# Reading the interface between a minibinder and HycA

The surface that this binder covered was mostly loops, with a few strand and helix residues among them. It ran from a patch of aromatic and aliphatic side chains, past exposed backbone groups, to an acidic stretch near the end of the chain. It belonged to our target, the formate hydrogenlyase regulatory protein HycA.

The target sequence: MTGAGLGDDVRCRIYGFAMAVPEIIPIAHEPGYRTDTIGRYADGQFLASVTYAFPQGYTIGDDWEEHKRLYSVLHRFDHEGRHLDSDIGYAGTYAEQQQHPVGDGSVMARAEARMAALLDGLPEREYGDIAIRPFQLTVDGVLFGLVVEHHDRESGDGDGEDGEGESEDDWAELHPDQLGFYAPWDGLYDT

The starting design, a minibinder of 64 residues: RRGSFRKRKFDRVYEKDGYLILHSGNRNFWLRIDDDDADIDFEQFDVEELIDFAEDKGLELEIR

Every structure and effect here came from computer evaluation of the interface, and none from experiment.

At the start, the binder's N-terminal loop lay along target W171, Y182 and D190, while its strands faced target F54, I60 and W64. A script chose the edits, and each trial was built on and compared with the current lead, initially the starting design. Edited positions always refer to the binder.

## Trial 1

We began with R to V at position 2 and R to I at position 12. In the loop, R2 had rested on target Y182 and L188 and paired with D186. On the first strand, R12 had lain against target I60, hydrogen-bonded to the G61 backbone and formed a salt bridge with D62.

The calculation strongly disfavored the pair and gave no reliable placement. Branched hydrocarbon side chains cannot form salt bridges, so either lost charge may have mattered.

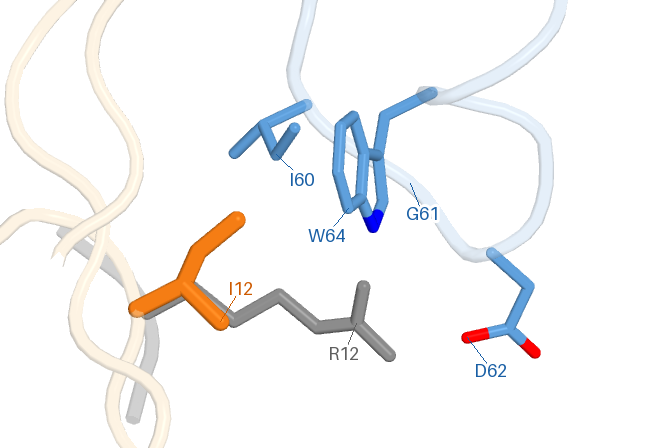
R to I at position 12, overlaid on the earlier pose, with the old side chain gray, the new one orange, and target I60, G61, D62 and W64 blue. Only one of the repeated predictions is pictured each time, with dashes for its possible hydrogen bonds; the discussion ignores those that don't recur across predictions.

## Trial 2

Next came R to L at position 12 and N to D at position 26. R12 had held target D62, while the loop residue N26 had touched target A53 and Q178 and hydrogen-bonded to the backbones of F54 and P176.

This variant was also heavily disfavored, and its binding mode was uncertain. Aspartate keeps asparagine's shape but cannot donate hydrogen bonds, a plausible cost alongside the missing arginine.

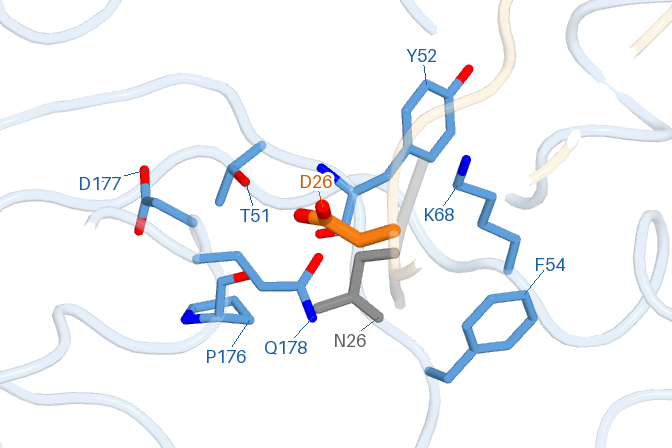
N to D at position 26, with target F54, K68, P176 and Q178.

## Trial 3

Here the edits were R to Y at position 2 and H to Y at position 23. R2 had paired with target D186, and H23, on the second strand, had leaned on target F54 and I60.

They were disfavored by a wide margin, leaving no trustworthy complex to inspect. Tyrosine may have been too long for position 23, or the charge at position 2 may have been missed.

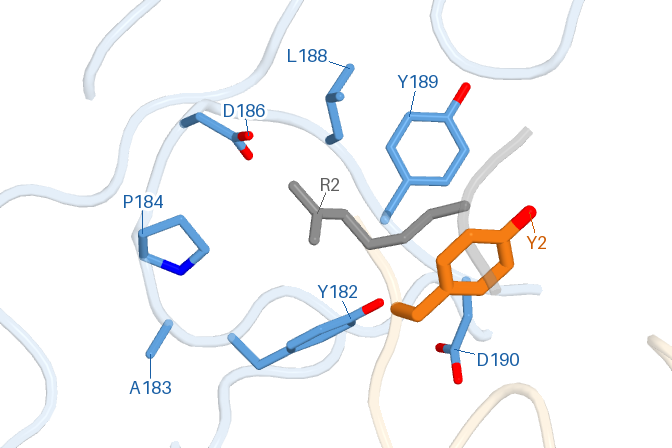
R to Y at position 2, overlaid on the earlier pose near target Y182, D186 and L188.

## Trial 4

This trial combined R to L at position 12 with N to I at position 26. The old side chains had made polar contacts, R12 with target G61 and D62, and N26 with target F54 and P176.

The result was strongly disfavored, and the binder could not be placed with confidence. Neither new side chain could hydrogen-bond, which probably weakened both sites.

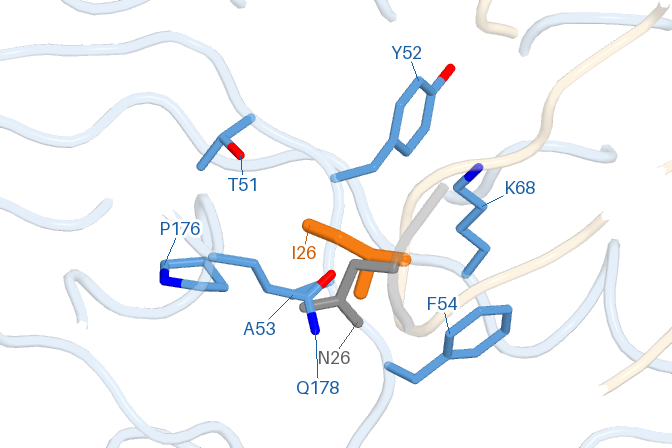
N to I at position 26, overlaid on the earlier pose among target A53, F54, P176 and Q178.

## Trial 5

We turned to R to N at position 1 and F to Y at position 5. R1 had only grazed target E30, whereas F5 had sat against target S167, W171 and Y182.

The calculation had no real preference, and the current lead stayed. N1 found no lasting partner, and Y5 kept the old packing and added target D169. Binder R6, however, lost its salt bridge to target D190, so gains and losses may have cancelled.

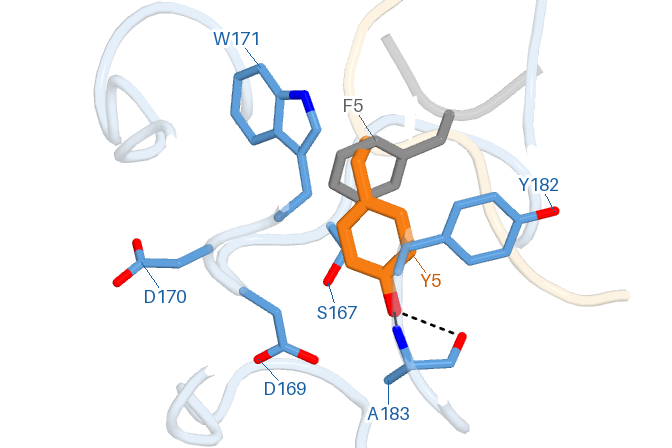
F to Y at position 5, with the old binder overlaid on the new pose beside target S167, D169, W171 and Y182.

## Trial 6

The same loop received S to T at position 4 and F to H at position 5. S4 had brushed target E166 and D190, and F5 had touched the target aromatics W171 and Y182.

The pair was neither favored nor disfavored, and was not kept. T4 remained peripheral, and H5 held target S167 and Y182 but not W171. Binder R2 traded target D186 for target E30, suggesting a loop with several comparable arrangements.

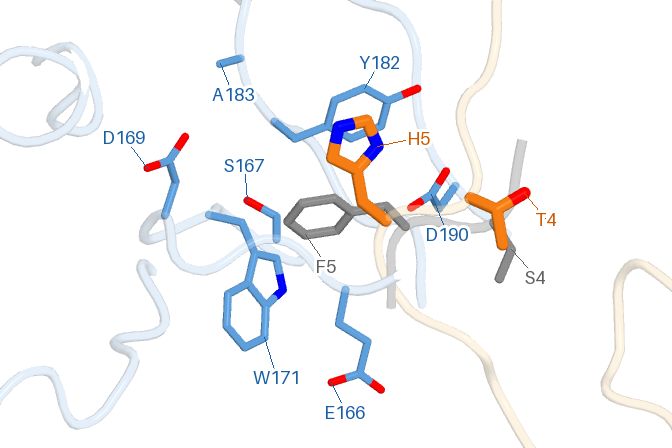
F to H at position 5 and S to T at position 4, with target S167, W171, Y182 and D190.

## Trial 7

Then came N to F at position 26 and E to N at position 48. N26 had bonded to the target backbone at F54 and P176, and E48, in the helix, to the backbone of target T191.

The calculation disfavored this sharply and offered no dependable structure. A phenyl ring may have left the target's backbone groups without partners, though the helix edit could also have contributed.

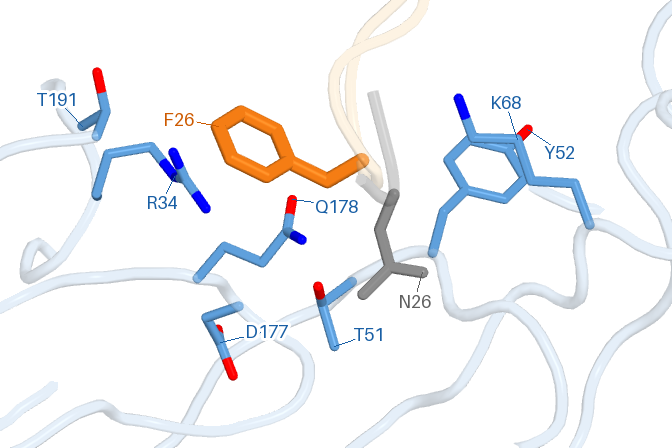
N to F at position 26, with target Y52, K68, D177 and Q178.

## Trial 8

The edits were S to R at position 4 and H to I at position 23. S4 had scarcely reached target E166 and D190, while H23 had rested on target F54 and I60.

The variant came out about level, so the current lead was unchanged. R4 only skimmed target D190, and I23 nestled against target I60 and W64, a reasonable home for a hydrocarbon. Binder N28 and W30 gained hydrogen bonds to target Y94, perhaps offset by contacts lost from binder F5 and R6.

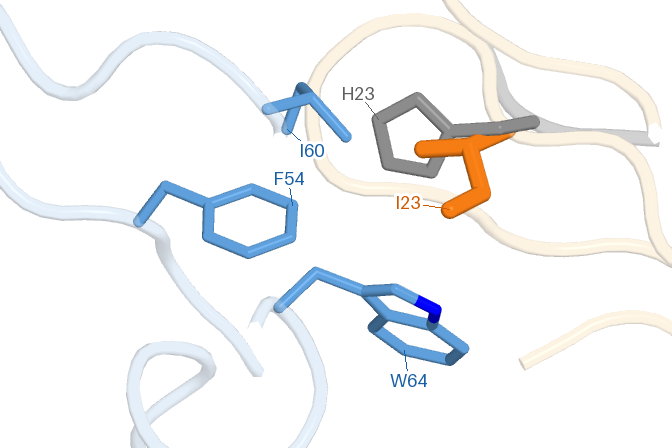
H to I at position 23, with target F54, I60 and W64.

## Trial 9

Now we had R to A at position 8 and S to E at position 24. R8 had formed a salt bridge with target E173, and S24 had lightly touched target Q178.

This combination was heavily disfavored, with no credible bound arrangement. Both edits made the binder more negative near an acidic surface, so electrostatics offered a likely explanation.

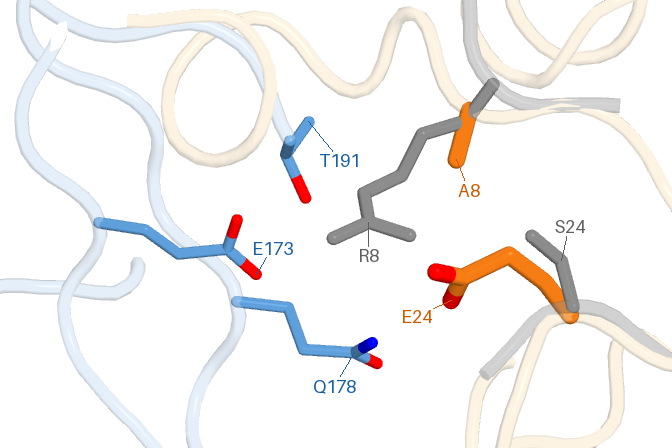
R to A at position 8 and S to E at position 24, overlaid on the earlier pose near target E173, Q178 and T191.

## Trial 10

N to Q at position 26 came with R to I at position 64. N26 had bridged the backbones of target F54 and P176. Binder R64 had lain on target Y94, its backbone bonded to target K68.

The calculation disfavored the variant, and its contacts could not be trusted. Glutamine's extra carbon may have misplaced the amide, or isoleucine may have fitted poorly against target Y94.

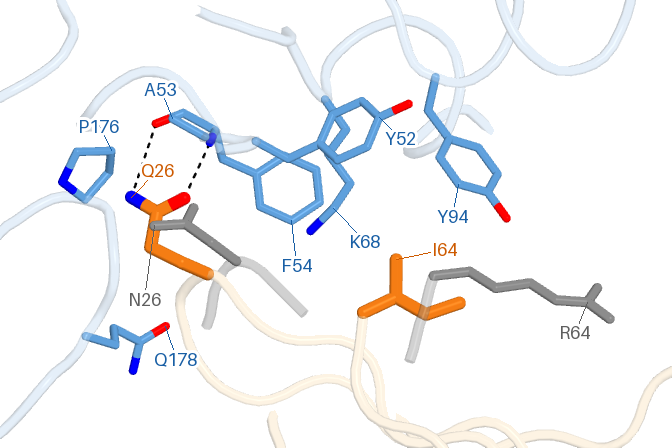
N to Q at position 26 and R to I at position 64, with target F54, K68, Y94 and P176.

## Trial 11

This trial made H to Q at position 23 and R to K at position 64. H23 had contacted target F54 and I60, and binder R64 had contacted target Y94.

These edits were disfavored too, and the placement was unresolved. Flexible, polar glutamine perhaps suited the hydrophobic patch poorly, and lysine lacked the flat group that arginine can lay on a ring.

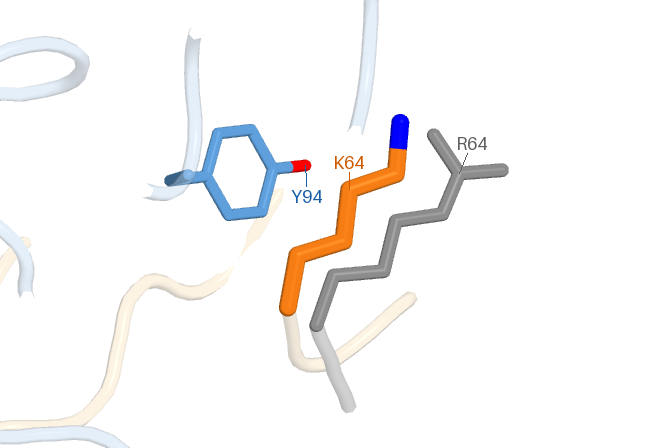
R to K at position 64, beside target Y94.

## Trial 12

Next were S to R at position 4 and W to E at position 30. Both old residues had been marginal, S4 near target E166 and D190, and W30, on the third strand, near target Y94.

The calculation favored the pair, and both were carried into the current lead. Binder E30 hydrogen-bonded to target Y94, as a carboxylate readily does with a tyrosine hydroxyl. R4 made only glancing contact, while binder R6 switched its salt bridge from target E173 to E166. The new hydrogen bond plausibly helped, but neither edit was tested alone.

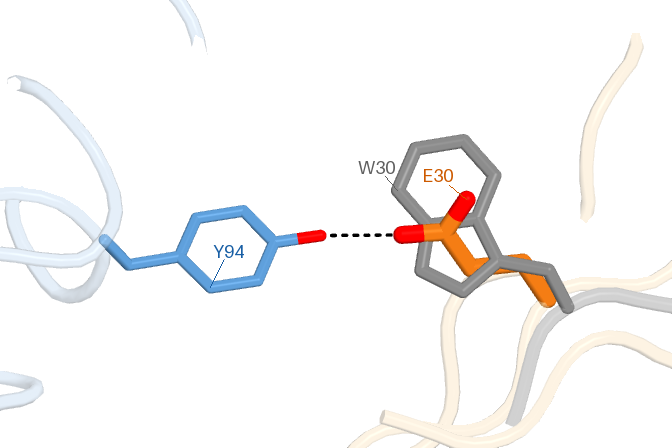
W to E at position 30, beside target Y94.

## Trial 13

On that background came H to I at position 23 and I to F at position 51. H23 had by now settled against target I60 and W64, while I51, in the helix, had no consistent target partner.

This variant was favored and became the current lead. I23 touched the same two residues, and F51 stayed off the interface. Binder R4 gained contacts with target D169, W171 and D190. Isoleucine may have matched the patch better, but it had brought no net gain in trial 8, so the contacts did not settle the cause.

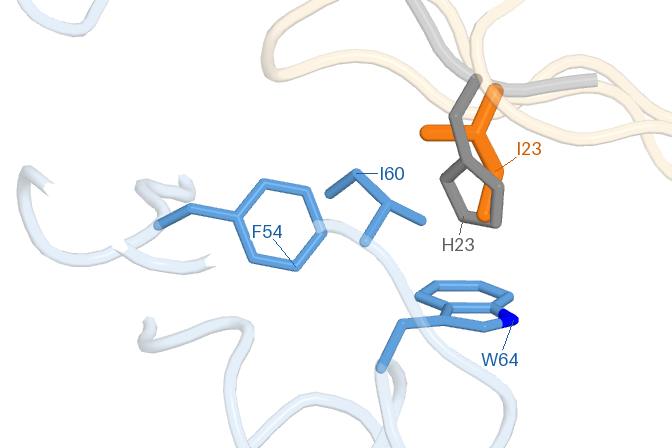
H to I at position 23, facing target F54, I60 and W64.

## Trial 14

We then saw R to F at position 2 and R to Q at position 12. In the current lead, R2 had merely brushed target D190, whereas R12 had stretched along target I60 and G61 to pair with D62.

The calculation disfavored the change. F2 remained at the fringe, and Q12 kept only target I60. Binder N28 also lost its hydrogen bond to target Y94. The missing salt bridge seemed the likeliest cause, consistent with every earlier replacement of R12.

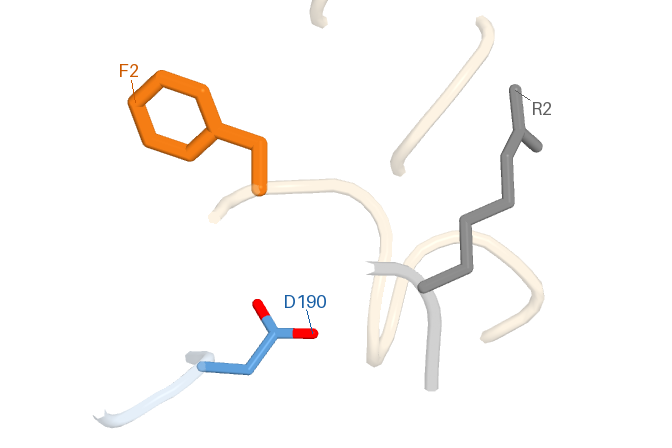
R to F at position 2, with the old binder overlaid on the new pose near target D190.

## Trial 15

The edits here were D to L at position 11 and N to Y at position 28. D11 had touched target I60. N28 had sat against target W64 and Y94 and hydrogen-bonded to K68 and Y94.

They were strongly disfavored, and no convincing complex emerged. Tyrosine was perhaps too bulky to reproduce the small amide's bonds, although the leucine's share was unknown.

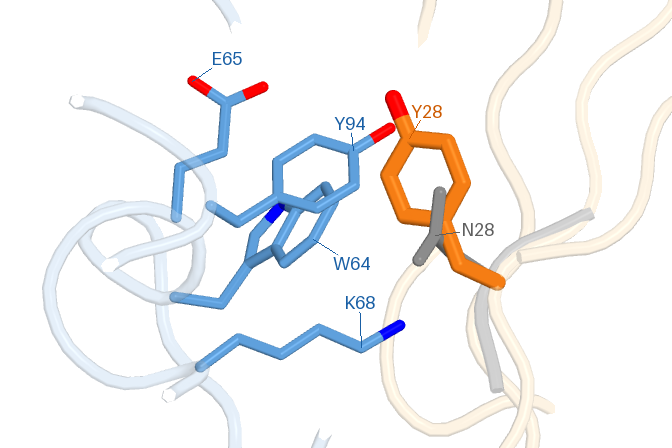
N to Y at position 28, overlaid on the earlier pose among target W64, E65, K68 and Y94.

## Trial 16

I to Y at position 23 was paired with G to L at position 25. I23 had fitted against target I60 and W64, and G25 had just reached target F54 and Q178.

By a large margin the calculation disfavored them, leaving the binding mode in doubt. Tyrosine may have crowded the patch, as suspected in trial 3, and leucine may have strained a loop that relied on glycine's flexibility.

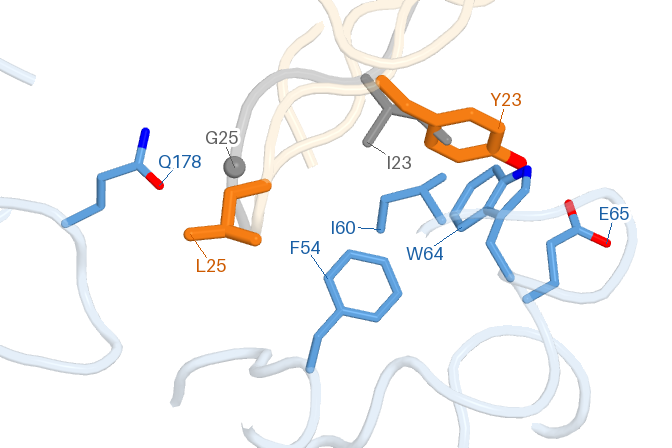
I to Y at position 23 and G to L at position 25, overlaid on the earlier pose with target F54, I60, W64 and Q178.

## Trial 17

Back in the N-terminal loop came R to E at position 4 and F to Y at position 5. R4 had touched target W171 and bonded to D169, Y182 and D190. F5 had lain among target W171, E173, Q178, L179, D190 and T191.

The calculation was essentially indifferent, and the current lead remained. E4 kept target W171 and D190, and Y5 added a hydrogen bond to target E173. The charge reversal was perhaps tolerated because position 4 bonded to target D190 through its own backbone.

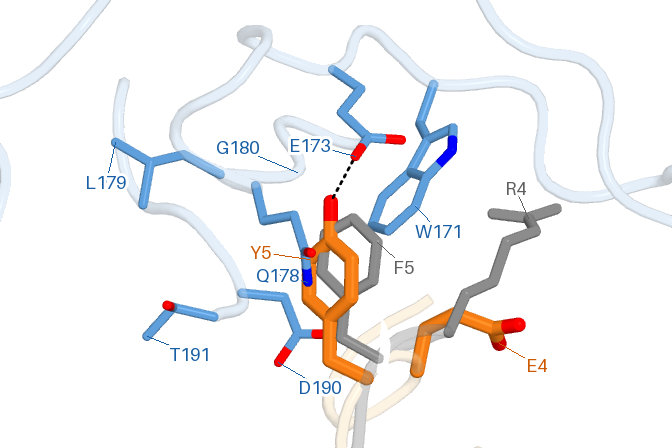
F to Y at position 5 and R to E at position 4, with target W171, E173, Q178 and D190.

## Trial 18

This trial brought G to R at position 3 and N to H at position 26. G3 had hardly touched target Y182 and D190. N26 had bonded to the backbones of target F54 and P176, and through its own backbone to target K68 and Q178.

The pair was favored and carried forward. R3 rested on target Y33. H26 kept all those bonds except the one to target P176, and packed against target A53, F54 and P176. Histidine may have suited the site by joining a compact ring to a hydrogen-bond donor, a combination that aspartate, isoleucine, phenylalanine and glutamine lacked. Either edit could have supplied the gain.

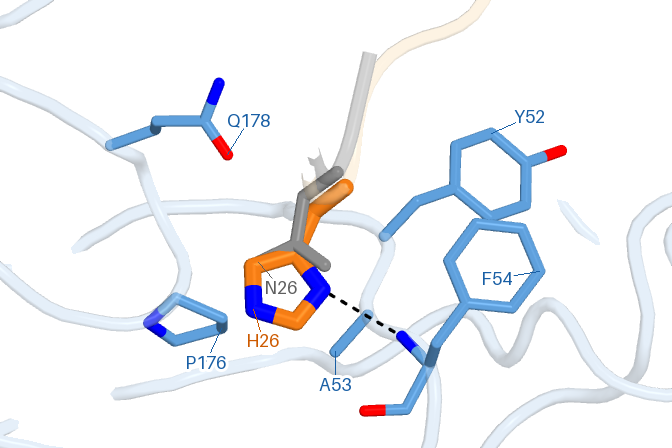
N to H at position 26, with target Y52, A53, F54, P176 and Q178.

## What HycA asked of a binder

The design from trial 18 was the best overall, and the calculation favored it strongly over the start. It carried R3, R4, I23, H26, E30 and F51.

Its sequence: RRRRFRKRKFDRVYEKDGYLILISGHRNFELRIDDDDADIDFEQFDVEELFDFAEDKGLELEIR

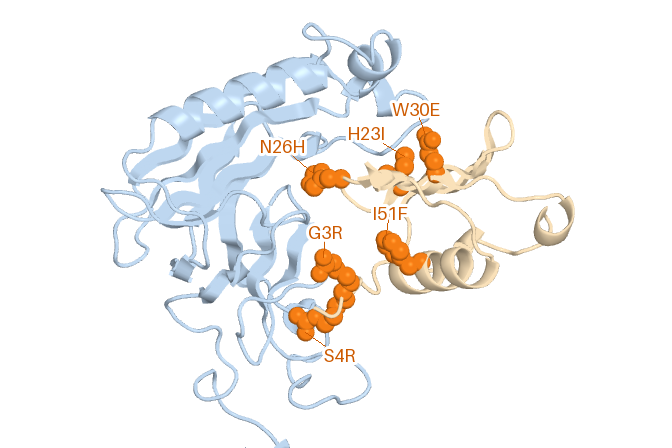
The whole final complex, with the target pale blue, the binder pale orange and the side chains that differ from the start as orange spheres.

Because edits came in pairs, the lessons for single positions were inferences. At the centre, the predictions favored a medium-sized hydrophobic residue at binder position 23, against target F54, I60 and W64, and a compact hydrogen-bond donor at position 26, facing the target backbone. They also favored keeping arginine at position 12 for target D62, a small amide at position 28 for target K68 and Y94, and arginine at position 64 against target Y94.

Along the acidic stretch, the favored design presented an arginine-rich loop, with binder R1, R4 and R6 pairing with target E30, D190 and E173, respectively. Positions 1, 4 and 5 nevertheless tolerated substitution.

For better predicted binding, the changes to avoid were removing the charge at position 12, placing tyrosine at 23 or 28, adding bulk at 25, using an acidic, purely hydrophobic or longer flexible side chain at 26, and making positions 8 and 24 more negative.